Mutating an antibody Fv against Immunity protein 26

The target is Immunity protein 26 from Paenibacillaceae: MGISKKNRRKIIRQGKVFYWYVNPDYDDAGKIKVHILSEDKKFIVAYEIGQVSRMGKSPYLVVIGQEFNGYSLQRTGYIRAWTPAWDDFPATPLLVGKIIDWCYSEKQEIVLVDWKGELISGV

The starting Fv, numbered sequentially along each chain: VH: EVQLVESGGGLVQPDGSLRLSCAVSGYTIDDIVELNWIRQTPGKGLEWVASVLFDGNKYYNPSVKGRITISRDGSKNTFYLQMNSLRAEDTAVYYCAKDGDPFGPYALYVWGQGTLVTVSS VL: DIQLTQSPSSLSASVGDRVTITCRASKSISNNYDSVLNWYQQKPGRAPKLLIYAIDELQSGVPSRFSGSGSGTHFTLTISSLQPEDFATYYCQQLYENLWTFGQGTKVEIK

The two are predicted to dock like this:
Amino acid sequence: MGISKKNRRKIIRQGKVFYWYVNPDYDDAGKIKVHILSEDKKFIVAYEIGQVSRMGKSPYLVVIGQEFNGYSLQRTGYIRAWTPAWDDFPATPLLVGKIIDWCYSEKQEIVLVDWKGELISGV
Amino acid sequence: EVQLVESGGGLVQPDGSLRLSCAVSGYTIDDIVELNWIRQTPGKGLEWVASVLFDGNKYYNPSVKGRITISRDGSKNTFYLQMNSLRAEDTAVYYCAKDGDPFGPYALYVWGQGTLVTVSS
Amino acid sequence: DIQLTQSPSSLSASVGDRVTITCRASKSISNNYDSVLNWYQQKPGRAPKLLIYAIDELQSGVPSRFSGSGSGTHFTLTISSLQPEDFATYYCQQLYENLWTFGQGTKVEIK
């Protein structure tokens, strides 16, 4: 059974309208993901909740949309980038706002990782 | 759990058109990050045809460029492949196949059973 | 773009044999973002089924007699002790710049 989009919540950040939702149907291993998208769908990211408490791994988010400051998605498709260590449990409007703000912020360095959260060599 | 069922195949004349459907059950297509159409012929094996991503971006194999359009209809939980100006080399079994979670590696985790398109001359 | 060449194109083997299938890429894939090199099994009249993803990761429900390895341009699928249900066609697959490419397939037949 899929998740209805009418259960998404609205937030206004950076002068734009965003929607966000938590998708528990995809998290059979106890992993919970927050999804955030702009109204025009140019900004789309996903973040697994509770990464900061895990030992030995830096938290990361998945960038799906084209809007992400500090990296040009010339190759198309999605990337995974290290994030700041937010207070990331549970999923809250505060956390969502921090994610949005960071994605649009000027960043000195973007660190890309693979699906395991490991650094991508030769970037 | 998640199932993909293709339909709309059949016999068609050269230069004709068909619309293939990929009906999705057990999952809303609004949550699918990437859906792919793959075709198979005895001479060419498996060949990727087209993809549509969650953000609406679409990618096509150069071999079908300009003749094929991928689309979705959330109200019917269905993806479509519109094929125009069909040629003999388009004769194949057409599969839809779903990528997984973007937190996992790219692979085609779920496949439909396929629908046969025959372009007779 | 990237071509994948499998060898052999076909083979005959007995139950219990060790089988190795190779997949060679025309360009290195070690620098694509996820090192996407996958293996699929297909039986006659059925859709392909994912066996191995990310070079060497076994898909859920796939027997441990299957394994993958490789890097750069050279990759292998190994079946350590062939079983009757393993007679099928095997395909490698890669993703580069949003273009999926499959190898031409390797048919494994009963001897």

All structures and effects on binding described here come from computation, not from experiment.

The first variant combines heavy p.Tyr106Asp with light p.Asn98Tyr. In the starting template, heavy Tyr106 lies against target Tyr78 and hydrogen-bonds to its backbone, while light Asn98 grazes target Arg75, Thr76 and Gly77. The variant is a far poorer predicted binder and is dropped. It has no reliable pose to inspect. Replacing a packed ring with a small charged group is a plausible cause, but either mutation could be responsible.

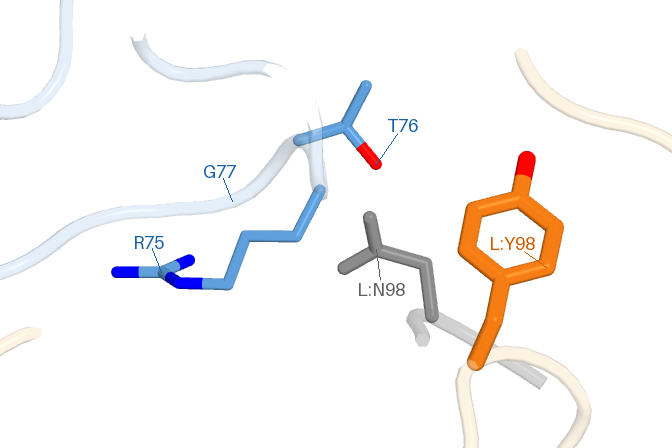
Light p.Asn98Tyr, with the variant laid onto the earlier pose, showing the old side chain in gray, the new one in orange and target Arg75, Thr76 and Gly77 in blue. Each close-up shows one of several predicted models, with close polar atoms joined by dashes; only those that persist from model to model count as bonds in the text.

Heavy p.Gly104Lys adds a side chain in CDR-H3, where the glycine's backbone hydrogen-bonds to target Arg80. This variant comes out ahead in the prediction and becomes the template. Lysine keeps the same bond and gains no clear contact, so the contacts leave the improvement unexplained.

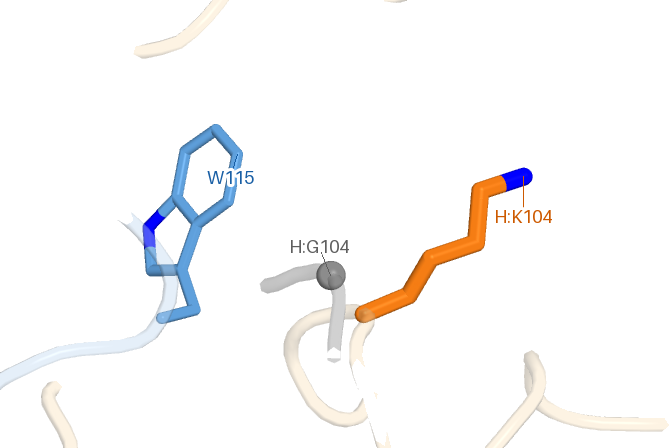
Heavy p.Gly104Lys beside target Trp115.

Next, heavy p.Thr28Ser accompanies light p.Asp34Gln. Heavy Thr28 has no stable contact, while light Asp34, in CDR-L1, forms a salt bridge with target Arg80. The pair is predicted to be harmful and is discarded. Glutamine only brushes target Tyr78, and the pose shifts, bringing heavy Asp30 against target Gly2 and heavy Phe54 against target Ile44. The lost bridge may contribute, but cannot be separated from the shift or the other mutation.

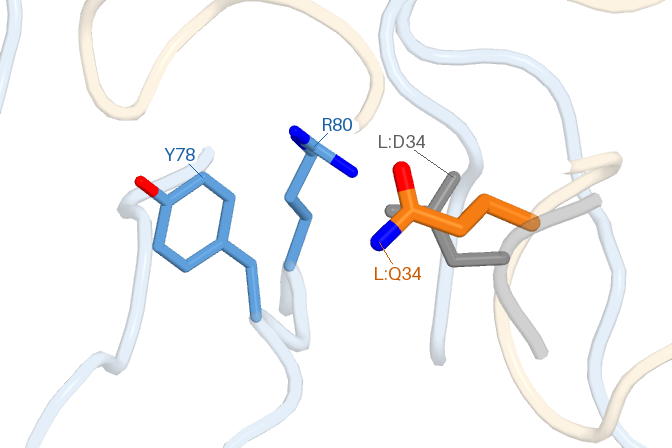
Light p.Asp34Gln with target Tyr78 and Arg80.

Heavy p.Asp31Glu lengthens a CDR-H1 residue that bridges to target Lys41, and light p.Glu97Pro replaces a CDR-L3 residue resting on target Thr76. Predicted binding is about unchanged, so the template stays. Heavy Glu31 touches Lys41 without a salt bridge, light Pro97 meets target Arg75, and light Tyr33 loses target Leu112 and Ile120. Keeping a charge does not guarantee keeping its pairing geometry.

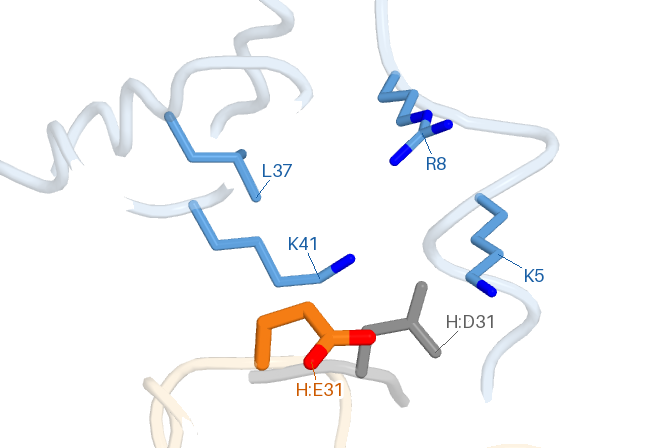
Heavy p.Asp31Glu with target Lys5, Arg8, Leu37 and Lys41.

In CDR-H2, heavy p.Phe54Ile replaces a ring that sits against target Ile64 and Tyr78. The variant scores level with the template in the prediction and is not kept. Isoleucine contacts target Ile44 instead. Elsewhere, heavy Asp30 pairs with target Lys5, heavy Asp31 hydrogen-bonds to target Tyr21, and heavy Val33 meets Tyr78. The gains and losses seem to cancel.

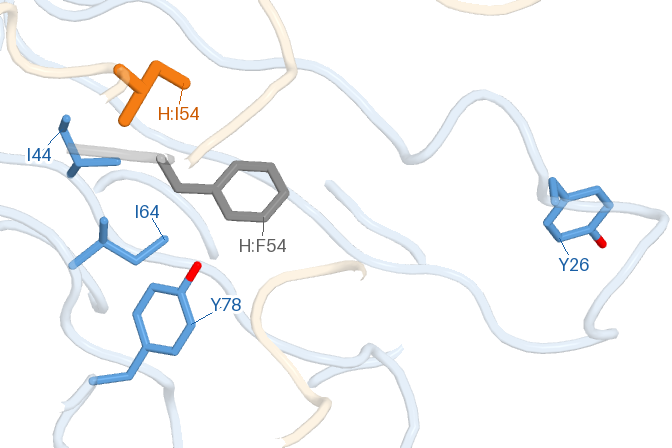
Heavy p.Phe54Ile with target Tyr26, Ile44, Ile64 and Tyr78.

Light p.Asn32Thr and light p.Tyr53Lys alter a CDR-L1 residue skimming target Arg75 and a framework residue lying on target Trp115. Together they are predicted to be harmless, but bring no gain and are left behind. Neither new residue holds a contact, the pose moves, and light Tyr33 leaves target Ile120. The light Tyr53 ring appears dispensable here.

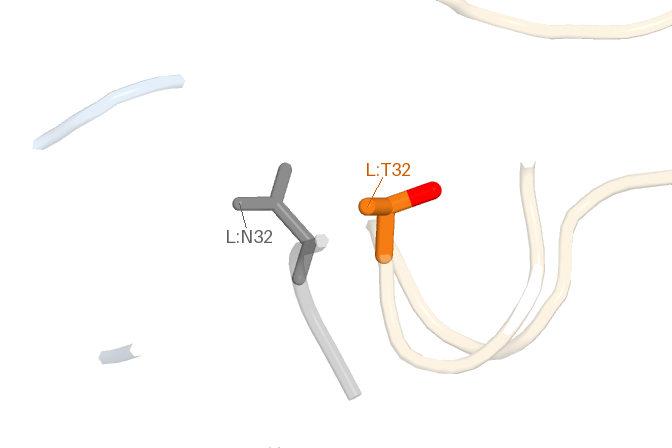
Light p.Asn32Thr, with the old binder laid onto the new pose and no target residue near enough to draw.

Heavy p.Ile29Ser comes with heavy p.Asp101Ser. Ile29, in CDR-H1, has no lasting target contact, while Asp101, in CDR-H3, forms a salt bridge with target Lys33. The result is a better predicted binder, and both mutations enter the template. Heavy Ser101 hydrogen-bonds to target Asp25 and touches target Asp27, while Ser29 makes no stable contact. The pose shifts, with heavy Asp31 bonding to target Tyr21 and heavy Phe103 leaving target Glu48. A neutral hydroxyl probably suits this acidic stretch better than a carboxylate does, even at the cost of a salt bridge, though neither mutation is tested alone.

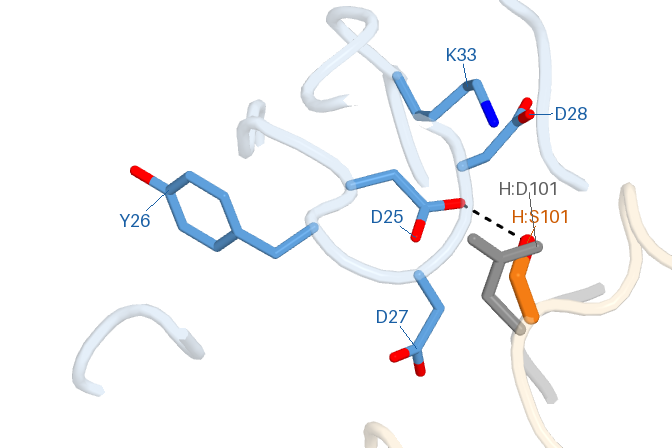
Heavy p.Asp101Ser with target Asp25, Tyr26, Asp27, Asp28 and Lys33.

Heavy p.Pro102Trp and light p.Tyr33Trp introduce two large rings. Heavy Pro102 nestles against target Val62, Ile64 and Tyr78 and bonds through its backbone to target Arg80, while light Tyr33 touches target Ile120. The prediction hardly moves, and the template stands. Both tryptophans keep those contacts. Heavy Trp102 adds a backbone hydrogen bond to Tyr78, and light Trp33 reaches target Ile79. There is evidently room for bulk, but more contacts need not mean better predicted binding.

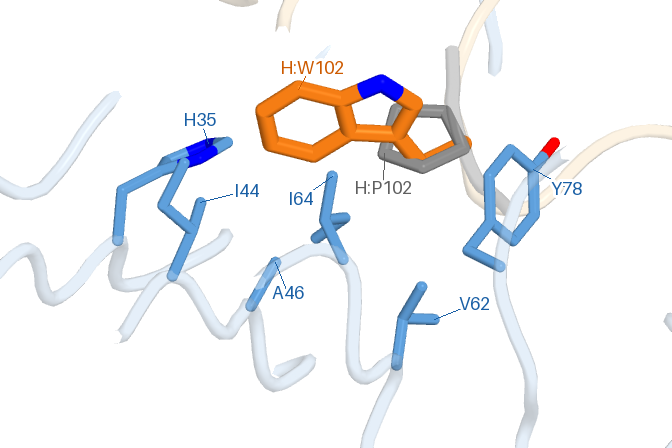
Heavy p.Pro102Trp with target His35, Ile44, Ala46, Val62, Ile64 and Tyr78.

Heavy p.Tyr59Phe removes the hydroxyl from a CDR-H2 ring lying against target Arg75. It is predicted to be neutral and is not adopted. Phenylalanine just grazes target Thr76, suggesting that neither the hydroxyl nor this Arg75 contact contributes much.

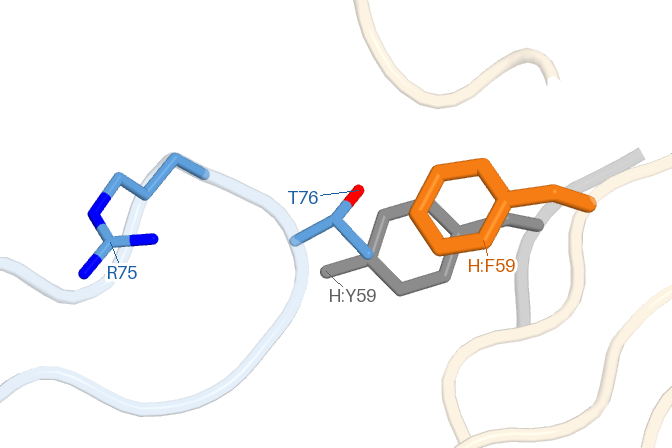
Heavy p.Tyr59Phe with target Arg75 and Thr76.

Light p.Asp34Thr changes the aspartate that bridges to target Arg80 and now rests on target Trp115. The variant comes out even in the prediction, leaving the template as it is. Threonine loses both contacts and only skims target Thr76. The bridge therefore looks optional in this template, which cautions against blaming its loss alone for the setback with glutamine.

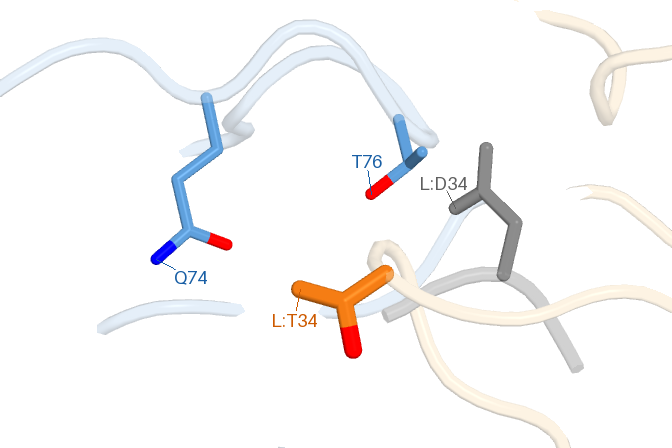
Light p.Asp34Thr with target Gln74 and Thr76, the old binder laid onto the new pose.

Heavy p.Pro105Tyr and light p.Tyr53Asn change two residues that both press on target Trp115. This variant scores below the template in the prediction and is set aside. Heavy Tyr105 still meets Trp115, light Asn53 scarcely does, and heavy Ser101 and Lys104 gain contacts with target Asp27. Since an earlier variant tolerated losing light Tyr53, suspicion leans toward the loss of proline, which may brace CDR-H3. The paired result cannot settle this.

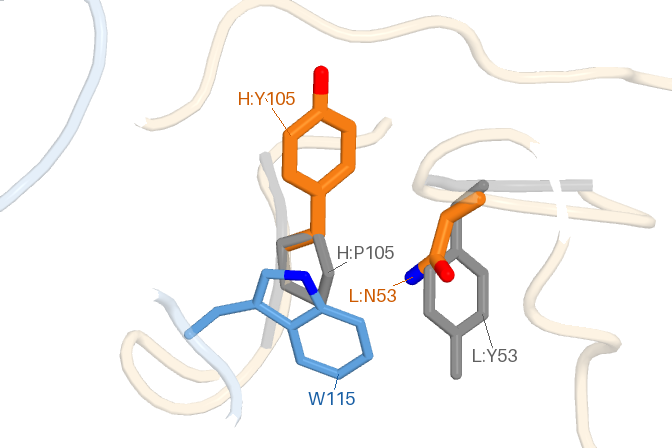
Heavy p.Pro105Tyr and light p.Tyr53Asn around target Trp115.

Heavy p.Gly100Ser adds a small side chain where CDR-H3 brushes target Asp27. Predicted binding stays much the same, and the template keeps glycine. Serine's contact is just as marginal, so its hydroxyl seems to find no useful partner.

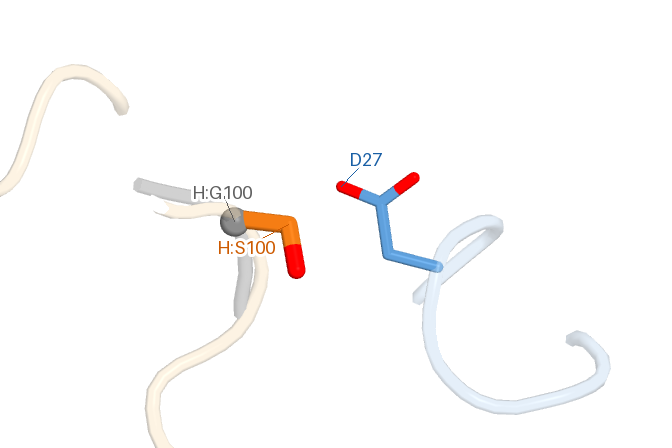
Heavy p.Gly100Ser beside target Asp27.

Heavy p.Asn57Trp is paired with heavy p.Lys104Arg. Asn57, in CDR-H2, has no regular contact, while Lys104 now lies against target Asp28 and keeps its backbone bond to target Arg80. The variant is neither a better nor a poorer predicted binder, and is not retained. Tryptophan reaches target Gln66, and arginine reproduces lysine's contacts. Either long, basic side chain seems to suit this acidic neighborhood.

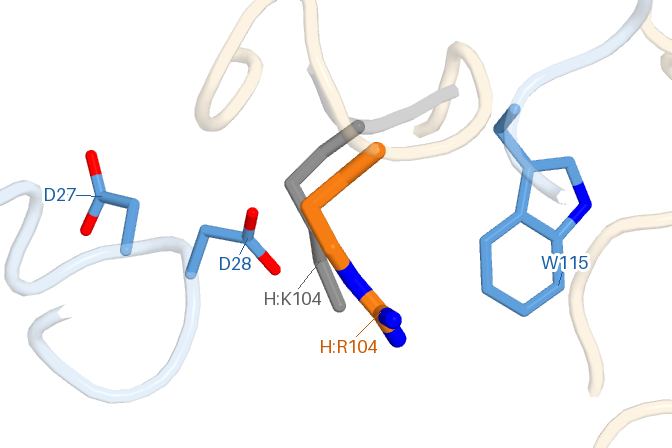
Heavy p.Lys104Arg with target Asp27, Asp28 and Trp115.

Heavy p.Phe54Ile returns in a template that now carries heavy Ser29 and Ser101, and in which Phe54 makes only glancing contact with target Ile44. The mutation is predicted to be helpful and joins the template. Isoleucine packs against Ile44, heavy Asp31 gains a salt bridge with target Arg8, and heavy Asn77 meets target Ile3, although heavy Arg72 comes close to the like-charged target Lys41. The likely difference from the earlier attempt is that phenylalanine has already lost its packing on target Ile64 and Tyr78, so replacing it sacrifices little.

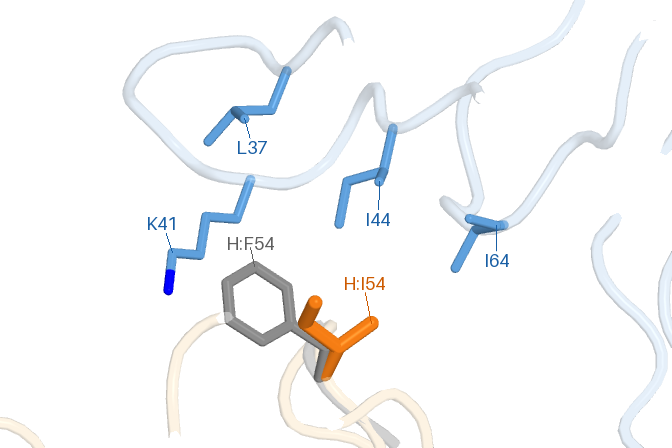
Heavy p.Phe54Ile with target Leu37, Lys41, Ile44 and Ile64.

Heavy p.Gly56Asp places a charge at a CDR-H2 position with no consistent target contact. The predicted effect is negligible, and the template is unchanged. Aspartate finds no partner either. Elsewhere, heavy Asp31 loses its bridge to target Arg8, and light Tyr33 trades target Gly77 and Tyr78 for Leu112, so these contacts appear to vary at little cost.

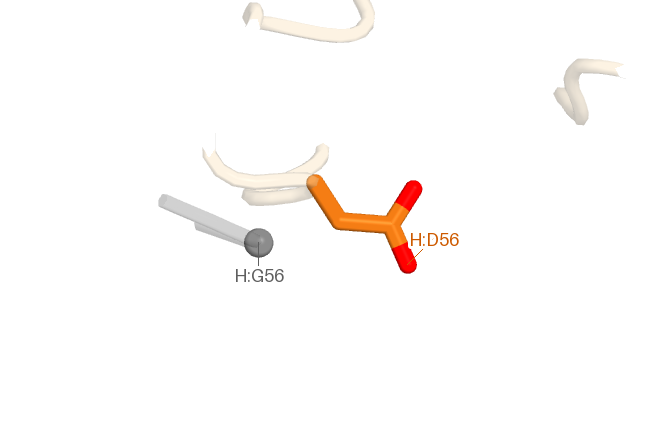
Heavy p.Gly56Asp, with no target residue near enough to draw.

The best design carries heavy p.Ile29Ser, p.Phe54Ile, p.Asp101Ser and p.Gly104Lys with the original light chain. It has a confidently modelled interface and is a far better predicted binder than the starting Fv.

Its sequence is: VH: EVQLVESGGGLVQPDGSLRLSCAVSGYTSDDIVELNWIRQTPGKGLEWVASVLIDGNKYYNPSVKGRITISRDGSKNTFYLQMNSLRAEDTAVYYCAKDGSPFKPYALYVWGQGTLVTVSS VL: DIQLTQSPSSLSASVGDRVTITCRASKSISNNYDSVLNWYQQKPGRAPKLLIYAIDELQSGVPSRFSGSGSGTHFTLTISSLQPEDFATYYCQQLYENLWTFGQGTKVEIK

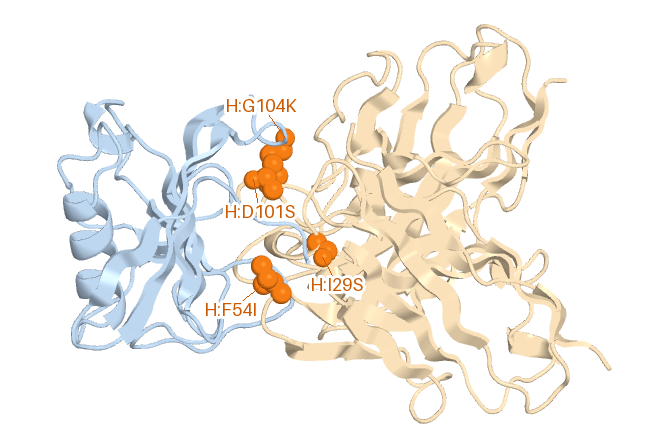
The whole final complex, with the target in pale blue, the binder in pale orange and the side chains that differ from the start as orange spheres.

Against this target, the predictions favor an interface centered on heavy CDR-H3. Heavy Pro102 covers target Ile64 and Tyr78, and heavy Phe103, never mutated here, lies across target Lys33, Ala46, Tyr47, Tyr60 and Val62. The backbones of heavy 102 and 104 hold target Arg80, heavy Pro105 meets target Trp115, and heavy Tyr106 rests on target Gly77 and Tyr78. Near the target's acidic Asp25, Asp27 and Asp28, the favored choices are a small neutral hydrogen-bonding residue at heavy 101, supported together with heavy Ser29, and a long basic one at heavy 104. Once those are in place, a branched hydrophobic residue at heavy 54 suits target Ile44.

Around this core, heavy Asp30, heavy Asp31, heavy Glu34, light Asp34 and light Glu57 pair with target Lys5, Arg8, Arg75, Arg80 and Lys116, respectively, though the bridges from heavy 31 and light 34 can each be lost with little predicted cost. Extra bulk at heavy 57, heavy 102 or light 33 brings no evident reward. The predictions argue against an acid at heavy 101, against replacing heavy Pro105 or Tyr106, and against glutamine at light 34, with the caution that each of these warnings rests on a variant with two mutations.